Designing a Minibinder Against a 3H Domain-Containing Protein

The target is a 3H domain-containing protein from the Terrabacteria group, and the sequence used here may be a single domain of it.

Target sequence: MHRSTVAVRHGTDNETIADELNLIVDLGATVLDVTVEHPLYGELTAKLQVSSRAEVAQFVHKMQELQAEPLSVLTDGYHLHTIEAPTNEVMGAVRDALRQAGYLAE

The site on the target combines a loop bearing Tyr41, a strand from Glu43 to Lys47, and a helix presenting Phe59, Lys62, Met63, Glu65 and Leu66. A loop from Gln67 to Pro70 then leads to the helical residues Leu71, Val73 and Leu74. The binder is a helical minibinder of 77 residues.

Starting binder sequence: QRPQDMPLEELLKFIREEIPLLAKVVRENGGDPAVVRRSEKIVRVFIVLVPGNFPDYDGKEELLGFPKLFFDEVAKN

Co-folded model of the target and the binder:
């Protein structure tokens, strides 16, 4: 298994969050977490460990159920993911998909 | 200590104790709606740390109570 960190930025609405996560998991990768850097609270990380559309939907439903907000609300949509993929080819495909969707932060 | 590194009970305590401090920031800013919205969002972001880091926690009612507690604290003065 290969792990890498990607920096992304996108809207904080549930539809866009699900779209980003689904892009990643559809290629066979797992999103391990979300991290933001907050000027007062420092590094804030939430574990996700989602590897399927079903798990993405469960996460989004959980946020709605709890009336929670994603971490990236604090950072104008900027956040980091730790991604785990079975091969470097899958990792490269994930970065390409995120770039094509316009989600990579440069 | 970072919130994501805390045991569950310490994280919940951190959130409970942070809420009146966030409400104080709102009151010190004269109840400015932009400050209220920003502070409320911080409370709701803290909630997302709980199911992410403690997937077996089933205290949904306590988590849903945190924004209510925040608004109650803001309204005290």
């Amino acid at each position: 298994m290969h792990r890498s960190t990607v920096a992304v930025r996108h809207g904080t609405d549930n539809e866009t969050i699900a779209d980003e996560l689904n892009l990643i998991v559809d290629l066979g990768a797992t999103v391990l977490d979300v991290t933001v850097e907050h000027p007062l609270y420092g590094e804030l990380t939430a574990k996700l460990q989602v590897s399927s559309r079903a798990e993405v939907a469960q996460f989004v439903h959980k946020m709605q159920e709890l009336q929670a907000e994603p971490l990236s609300v604090l950072t104008d949509g900027y956040h980091l993911h730790t991604i785990e993929a079975p091969t470097n080819e899958v990792m490269g495909a994930v970065r390409d998909a995120l770039r094509q969707a316009g989600y990579l932060a440069e | 200590q970072r919130p994501q590194d805390m045991p569950l009970e310490e994280l919940l305590k951190f959130i409970r104790e942070e809420i009146p401090l966030l409400a104080k920031v709102v009151r010190e800013n004269g109840g400015d709606p932009a400050v209220v919205r920003r502070s409320e969002k911080i409370v709701r972001v803290f909630i997302v740390l709980v199911p992410g880091n403690f997937p077996d926690y089933d205290g949904k009612e306590e988590l849903l109570g945190f924004p209510k507690l925040f608004f109650d604290e803001v309204a005290k003065n």

At each step, mutations chosen by a script are applied to the running best and carried forward only if they improve on it. All structures here are computed predictions, and all outcomes come from scoring their interfaces rather than from measurement.

In step 1, the binder bearing p.Pro7Ser/p.Val48Leu is predicted to bind more strongly than the starting design. Binder position 7 lies in a loop and makes no steady target contact with either residue. Val48, in the binder's second helix, rests against target Met63, Ala68 and Leu71; the longer leucine keeps these partners and also reaches Phe59. Elsewhere, binder Leu49 meets target Leu71, binder Gly52 forms a backbone hydrogen bond with target Lys47, and binder Gln4 gains a hydrogen bond to target Glu43 while leaving Leu44. Fuller hydrophobic packing is a plausible cause, although neither mutation is tested alone. Both are carried forward.

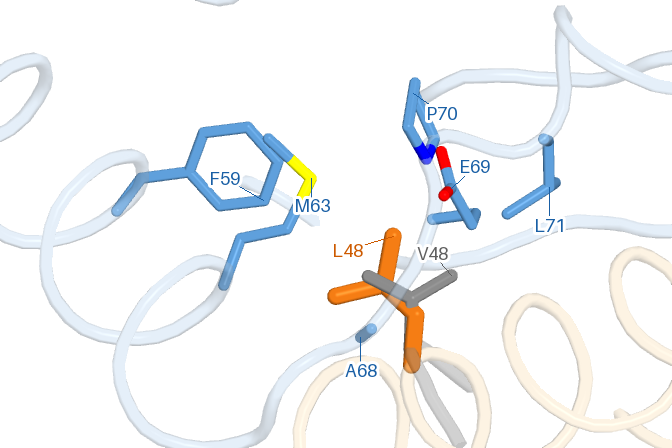
The p.Val48Leu mutation, with the old side chain in gray, the new one in orange, and target residues including Phe59, Met63, Ala68 and Leu71 in blue. Only one of the repeated predictions is pictured each time, with dashes for its possible hydrogen bonds; the text follows the consensus of the predictions, so the two can differ.

In step 2, the predicted affinity of the p.Val45Ile variant comes out far behind that of the running best. Val45, in the binder's second helix, sits against target Glu69, Leu71 and Leu74. Isoleucine retains these and adds Val73, so the contacts alone do not explain the loss. The extra methyl group may crowd a space that valine already fills. Valine stays.

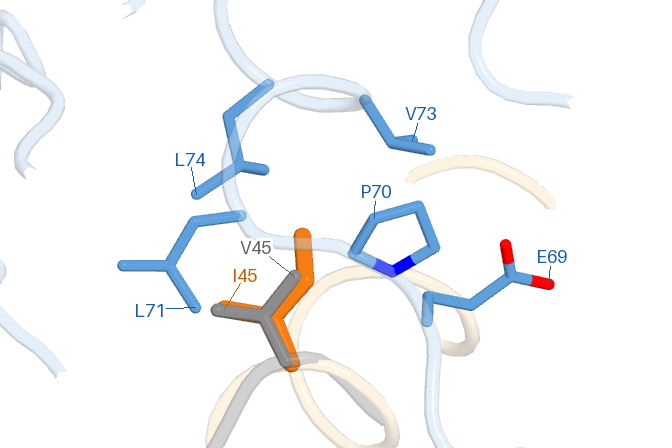
The p.Val45Ile mutation beside target Glu69, Leu71, Val73 and Leu74.

With p.Leu48Tyr in place at step 3, the binder is predicted to underperform the running best. Tyrosine still meets target Phe59, Met63 and Leu71 but exchanges Ala68 for Ala46, and binder Leu64 parts from target Gln67. A rigid ring with a polar hydroxyl probably fits this nonpolar pocket less well than leucine, which is retained.

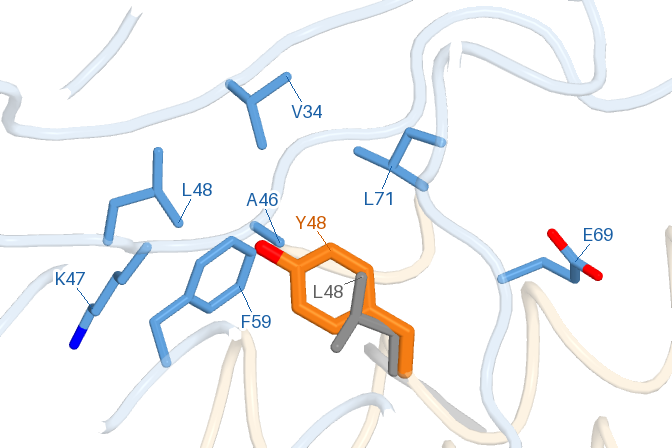
The p.Leu48Tyr mutation among target residues including Ala46, Phe59 and Leu71.

Step 4 examines p.Ile42Leu, and predicted binding is essentially unaffected by it. Ile42, in the binder's second helix, lies against target Tyr41. Leucine does the same and also reaches target Leu74. The two isomers seem to serve about equally well despite the added contact, and the mutation is not carried forward.

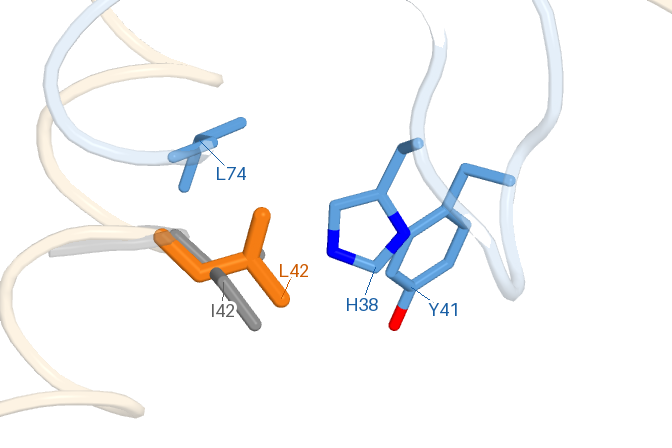
The p.Ile42Leu mutation with target His38, Tyr41 and Leu74.

In step 5, grafting p.Arg44Tyr onto the running best greatly loosens its predicted grip. Arg44, in the binder's second helix, hydrogen-bonds to the backbone of target Gln67 and lies along Ala68 and Glu69. Tyrosine preserves a backbone-to-backbone bond with Glu69 and rests on Gln67 and Glu69, but loses the Gln67 hydrogen bond and the Ala68 contact. Binder Leu48 also trades target Phe59 for Pro70. Arginine's flexible hydrogen-bond donor probably suits this loop's backbone better than a stiff ring does, and it is kept.

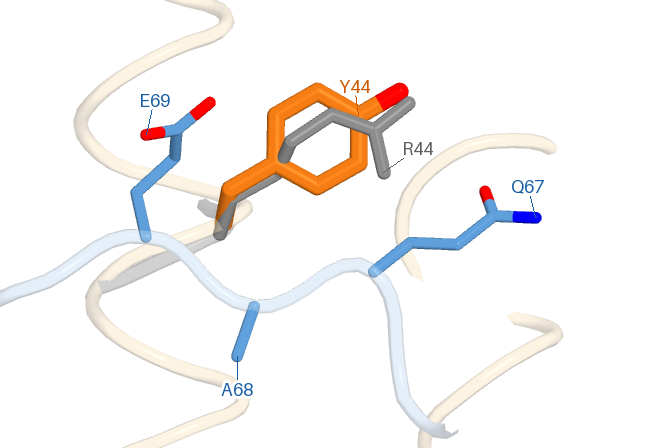
The p.Arg44Tyr mutation beside target Gln67, Ala68 and Glu69.

For the p.Lys60Glu variant of step 6, binding is expected to persist about unchanged. Lys60, in the binder's third helix, touches target Glu65 and Leu66 and forms a salt bridge with Glu65. Glutamate keeps the Leu66 contact and pairs with target Lys62 instead. Because the target offers both charges here, one salt bridge can apparently replace the other. The running best keeps lysine.

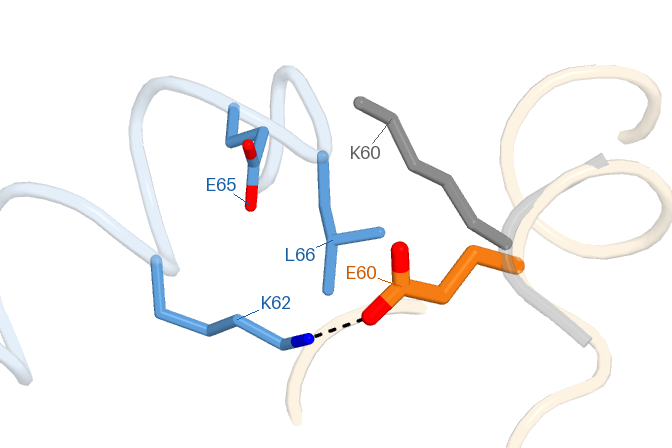
The p.Lys60Glu mutation with target Lys62, Glu65 and Leu66.

Bearing p.Pro3Ala/p.Leu63Asp in step 7, the binder is predicted to bind much less strongly. Binder Pro3, in the opening loop, rests on target Leu44, whereas alanine only grazes Glu43. Binder Leu63, in the third helix, covers target Leu66, whereas aspartate finds no steady partner. Some contacts appear elsewhere, but binder Pro51 also leaves target Leu66, and binder Gln4 loses its bond to the backbone of target Glu43. A charge beside a hydrophobic patch is probably costly, although the two effects cannot be separated. Neither mutation is kept.

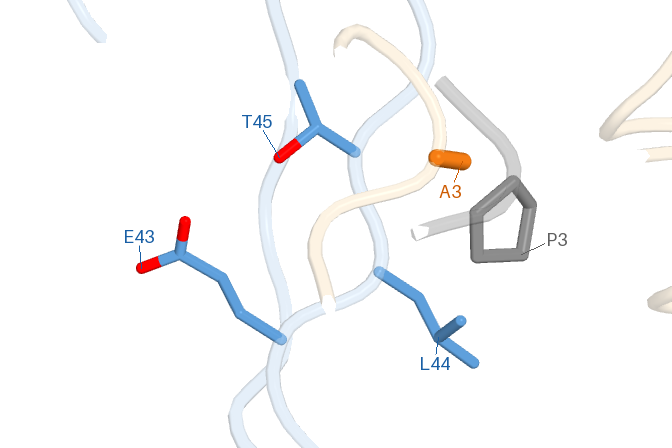
The p.Pro3Ala mutation beside target Glu43, Leu44 and Thr45.

In step 8, the computed affinity of the p.Leu22Met variant comes out about even with the running best. In the binder's first helix, leucine and methionine alike only brush target Tyr41. Exchanging similar nonpolar side chains at the rim seems to matter little, and leucine remains.

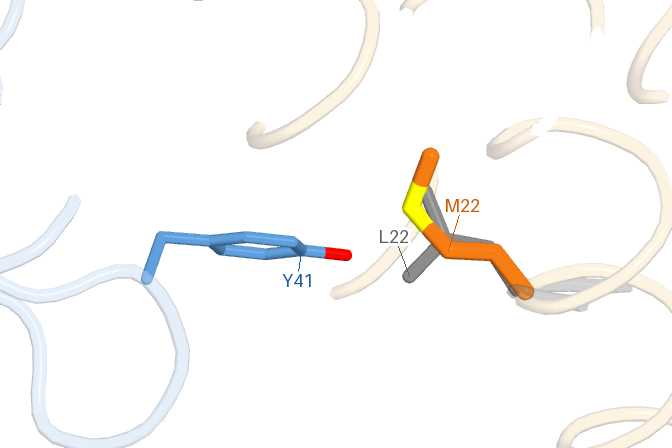
The p.Leu22Met mutation near target Tyr41.

With p.Ile47Met/p.Lys60His in place at step 9, the binder underperforms the running best in the prediction. Ile47, in the binder's second helix, spans target Leu66 and Ala68, but methionine holds only Leu66. Histidine gives up the salt bridge to target Glu65 and merely skims that helix. Binder Pro51 and Leu64 also lose target Leu66 and Gln67, respectively. Since position 60 tolerates glutamate, methionine is the likelier cause, though histidine may contribute. Both are discarded.

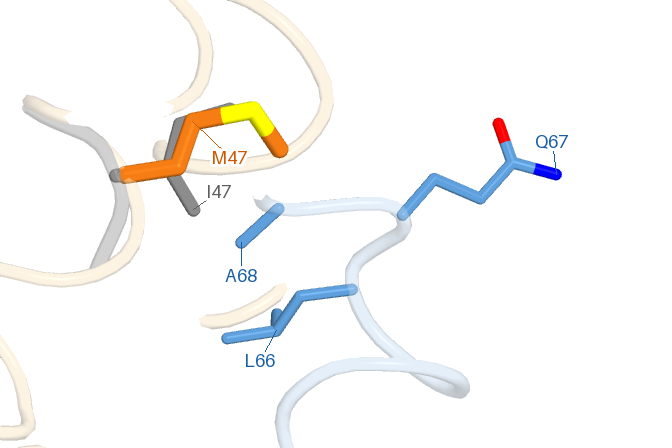
The p.Ile47Met mutation with target Leu66, Gln67 and Ala68.

Step 10 examines p.Arg44Tyr/p.Leu64Met, and modelled binding is greatly diminished. Tyrosine again lacks arginine's hydrogen bond to the backbone of target Gln67. In the binder's third helix, Leu64 contacts target Leu66 and Gln67, while methionine retains only Leu66. The tyrosine mutation is already very damaging alone, so methionine evidently fails to rescue it, and its own effect is unknown. The running best is unchanged.

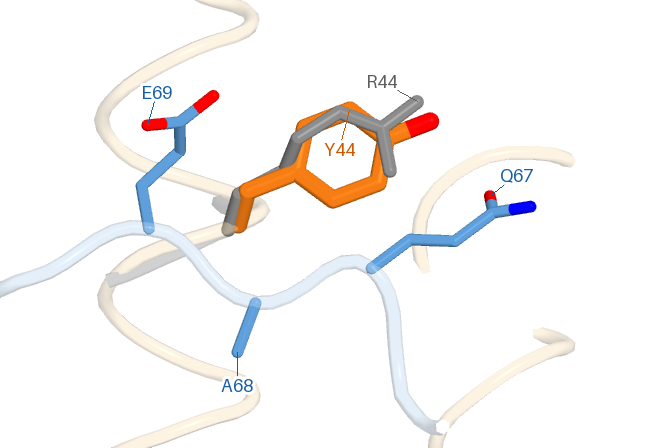
The p.Arg44Tyr mutation of this pair, with target Gln67, Ala68 and Glu69.

In step 11, grafting p.Leu22Phe/p.Ile47Thr onto the running best is predicted to loosen its grip sharply. Phenylalanine settles against target Tyr41, which leucine hardly reaches. Threonine, smaller and more polar than isoleucine, keeps only a faint touch on target Leu66 and Ala68. The packing lost there probably outweighs any gain, although the new ring could carry its own cost. Neither mutation goes forward.

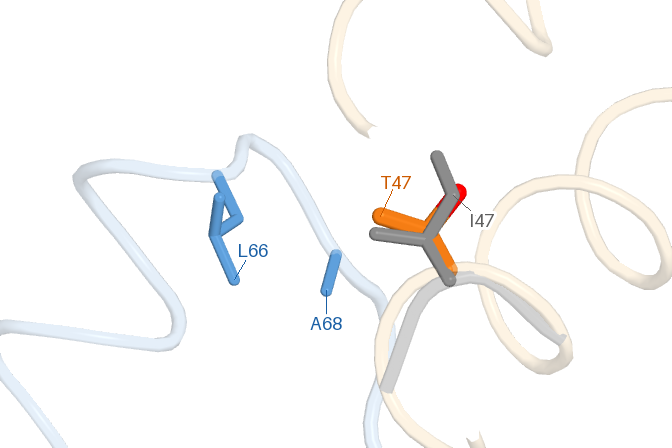
The p.Ile47Thr mutation beside target Leu66 and Ala68.

For the p.Phe46Ile variant of step 12, predicted binding deteriorates severely. Phe46, in the binder's second helix, lies against target Tyr41, while isoleucine makes no lasting target contact. Binder Gln4 also loses its bond to the backbone of target Glu43, and binder Ile47 leaves target Ala68. Hydrophobicity alone seems insufficient here; the reach and flat face of the ring probably matter. Phenylalanine stays.

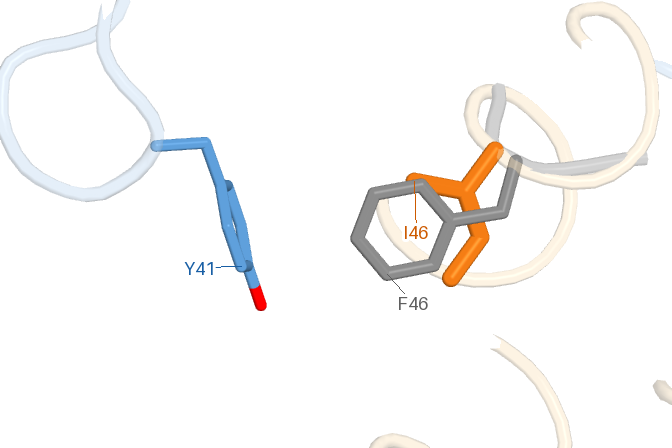
The p.Phe46Ile mutation near target Tyr41.

Bearing p.Lys60Gln in step 13, the binder is predicted to bind with about unchanged strength. Glutamine remains against target Leu66 but has no salt bridge to replace the one with Glu65. This refines the reading of step 6: positive, negative and neutral side chains fare alike, so a salt bridge here appears dispensable. Lysine is retained.

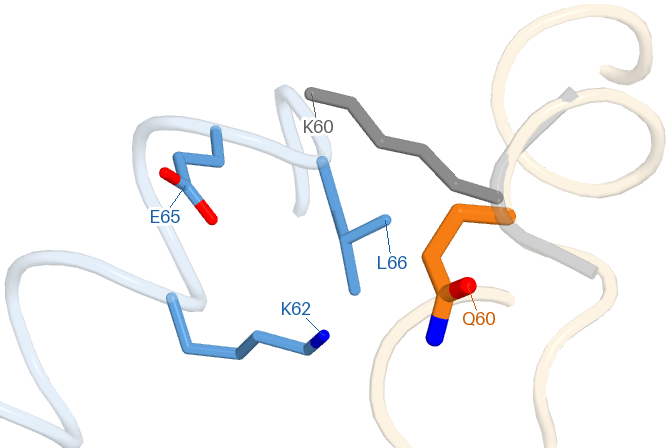
The p.Lys60Gln mutation with target Lys62, Glu65 and Leu66.

In step 14, the predicted affinity of the p.Arg2Leu/p.Phe46Ser variant falls far behind the running best. The binder cannot be placed reliably on the target, so its new contacts are unknown. Leucine cannot form the salt bridge that Arg2, in the binder's opening loop, makes with target Glu43, and serine lacks the ring that meets target Tyr41. The result agrees with step 12 without isolating either mutation, and both are dropped.

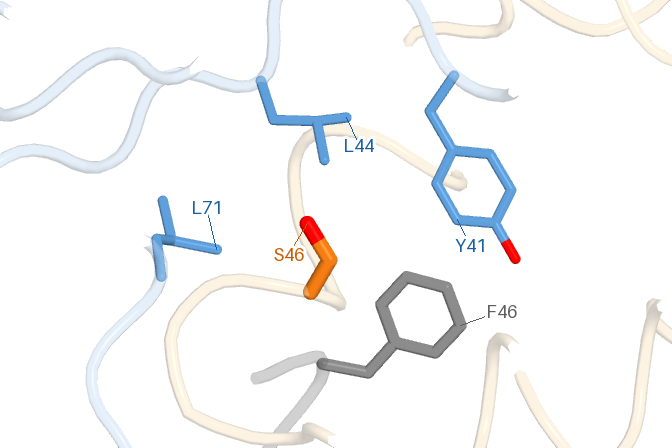
The p.Phe46Ser mutation with target Tyr41, Leu44 and Leu71.

With p.Ile47Leu in place at step 15, the binder is computed to underperform the running best. Leucine keeps target Ala68 but loses Leu66. Binder Pro51 and Lys60 also lose target Leu66, and binder Leu64 loses target Gln67. As the isomers are equal in size, isoleucine's branching close to the backbone probably helps seat this whole region. Isoleucine stays.

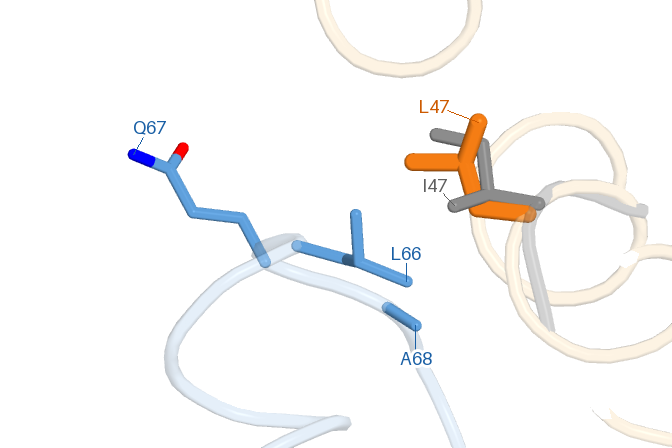
The p.Ile47Leu mutation beside target Leu66, Gln67 and Ala68.

Step 16 examines p.Gln4Ala/p.Phe46Val, and predicted binding is strongly diminished. Gln4, in the binder's opening loop, hydrogen-bonds to target Glu43 and rests on Thr45; alanine only grazes Thr45. Valine fails to hold target Tyr41, and binder Ile47 again leaves target Ala68. Loss of the aromatic ring could account for the result, leaving the importance of glutamine unsettled. Neither mutation is kept.

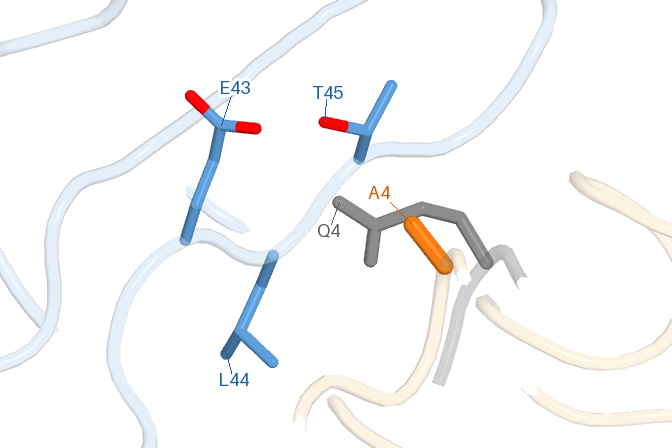
The p.Gln4Ala mutation with target Glu43, Leu44 and Thr45.

In step 17, grafting p.Leu49Ser/p.Leu63Val onto the running best greatly loosens its modelled grip. Leu49, in the binder's second helix, contacts target Leu71, while serine has no stable partner. Valine still touches target Leu66, as binder Leu63 does. Replacing a hydrophobic contact with a small polar group is the more visible explanation, but valine's lower helix propensity may also count. Both leucines remain.

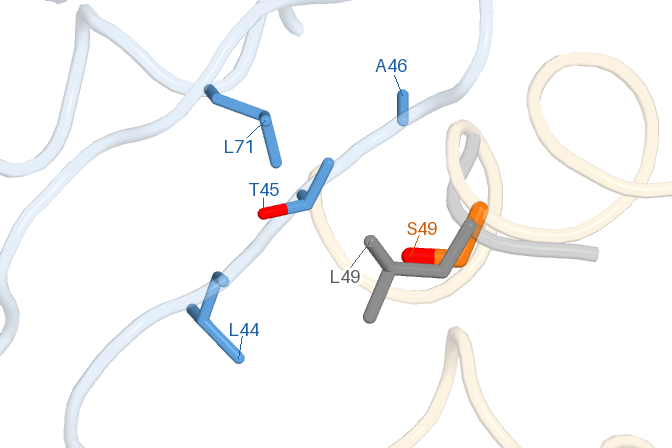
The p.Leu49Ser mutation among target Leu44, Thr45, Ala46 and Leu71.

For the p.Pro51Ala variant of step 18, binding is predicted to improve. Pro51, in the binder's second helix, presses on target Lys62 and Leu66, which alanine touches only lightly. Nearby, binder Leu49 gains target Leu44, and binder Leu48 exchanges target Ala68 for Pro70. Binder Asn53 takes over from Gly52 in hydrogen-bonding to the backbone of target Lys47. Proline constrains the backbone and lacks an amide hydrogen, so its removal may let the helix settle more favorably. The mutation is carried forward.

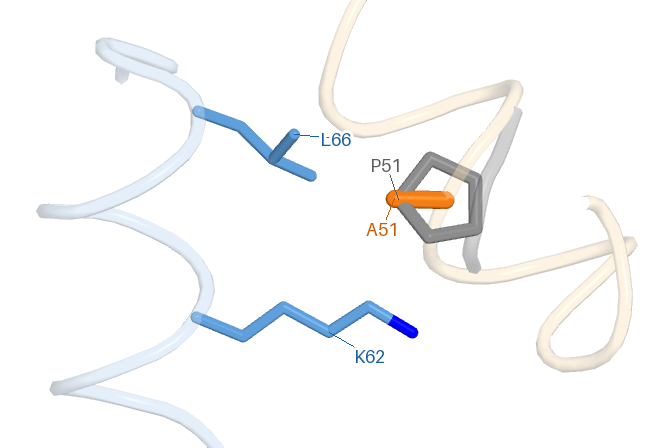
The p.Pro51Ala mutation beside target Lys62 and Leu66.

Bearing p.Ile47Glu/p.Leu63Phe in step 19, the binder is predicted to bind far less strongly than the new running best. No trustworthy arrangement of the complex emerges, so only the old contacts offer guidance. Binder Ile47 and Leu63 both cover target Leu66, and the isoleucine also meets Ala68. Glutamate would put a charge on this nonpolar surface, and phenylalanine might crowd it. Neither is adopted.

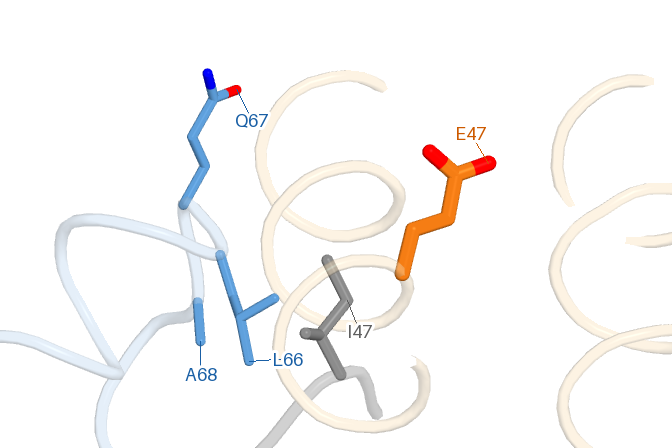
The p.Ile47Glu mutation, with the variant laid onto the earlier design's pose, beside target Leu66, Gln67 and Ala68.

The best design overall is therefore p.Pro7Ser/p.Val48Leu/p.Pro51Ala. It is predicted to bind far better than the starting design, and its interface is modelled with confidence.

Final binder sequence: QRPQDMSLEELLKFIREEIPLLAKVVRENGGDPAVVRRSEKIVRVFILLVAGNFPDYDGKEELLGFPKLFFDEVAKN

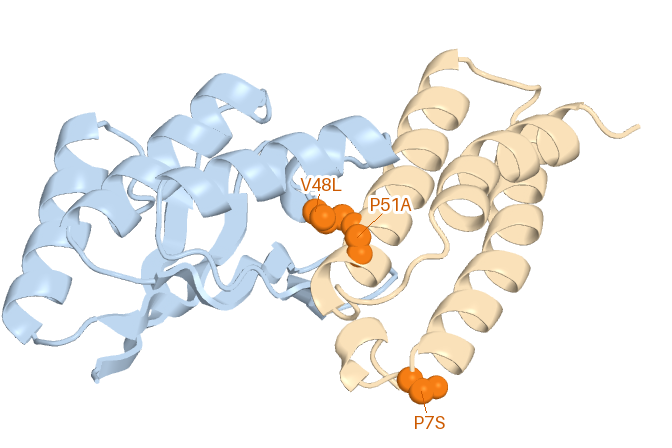
The whole final complex, with the target in pale blue, the binder in pale orange, and the side chains that differ from the start as orange spheres.

The predictions favor a binder whose second helix presents closely fitted hydrophobic side chains. Binder Leu48 reaches target Phe59, Met63 and Leu71, binder Ile47 spans target Leu66 and Ala68, binder Phe46 supplies a ring for target Tyr41, and the compact binder Val45 fits beside target Leu71 and Leu74. Binder Arg44 adds a hydrogen bond to the backbone of target Gln67, and alanine is preferred to proline at binder position 51. Leucines at binder positions 49 and 63, and the opening loop's contacts with the target strand, also seem worth preserving, though that evidence comes only from paired mutations.

Binder positions 22 and 42 tolerate conservative exchanges, and position 60 accepts long polar side chains of either charge or none. The predictions disfavor extra bulk at binder position 45, tyrosine at 44 or 48, loss of the ring at 46, reshaping of the side chain at 47 and, probably, polar or charged residues at 47, 49 and 63. Above all, they favor side chains of the appropriate shape in the hydrophobic center, where even a small change that adds a contact can weaken predicted binding.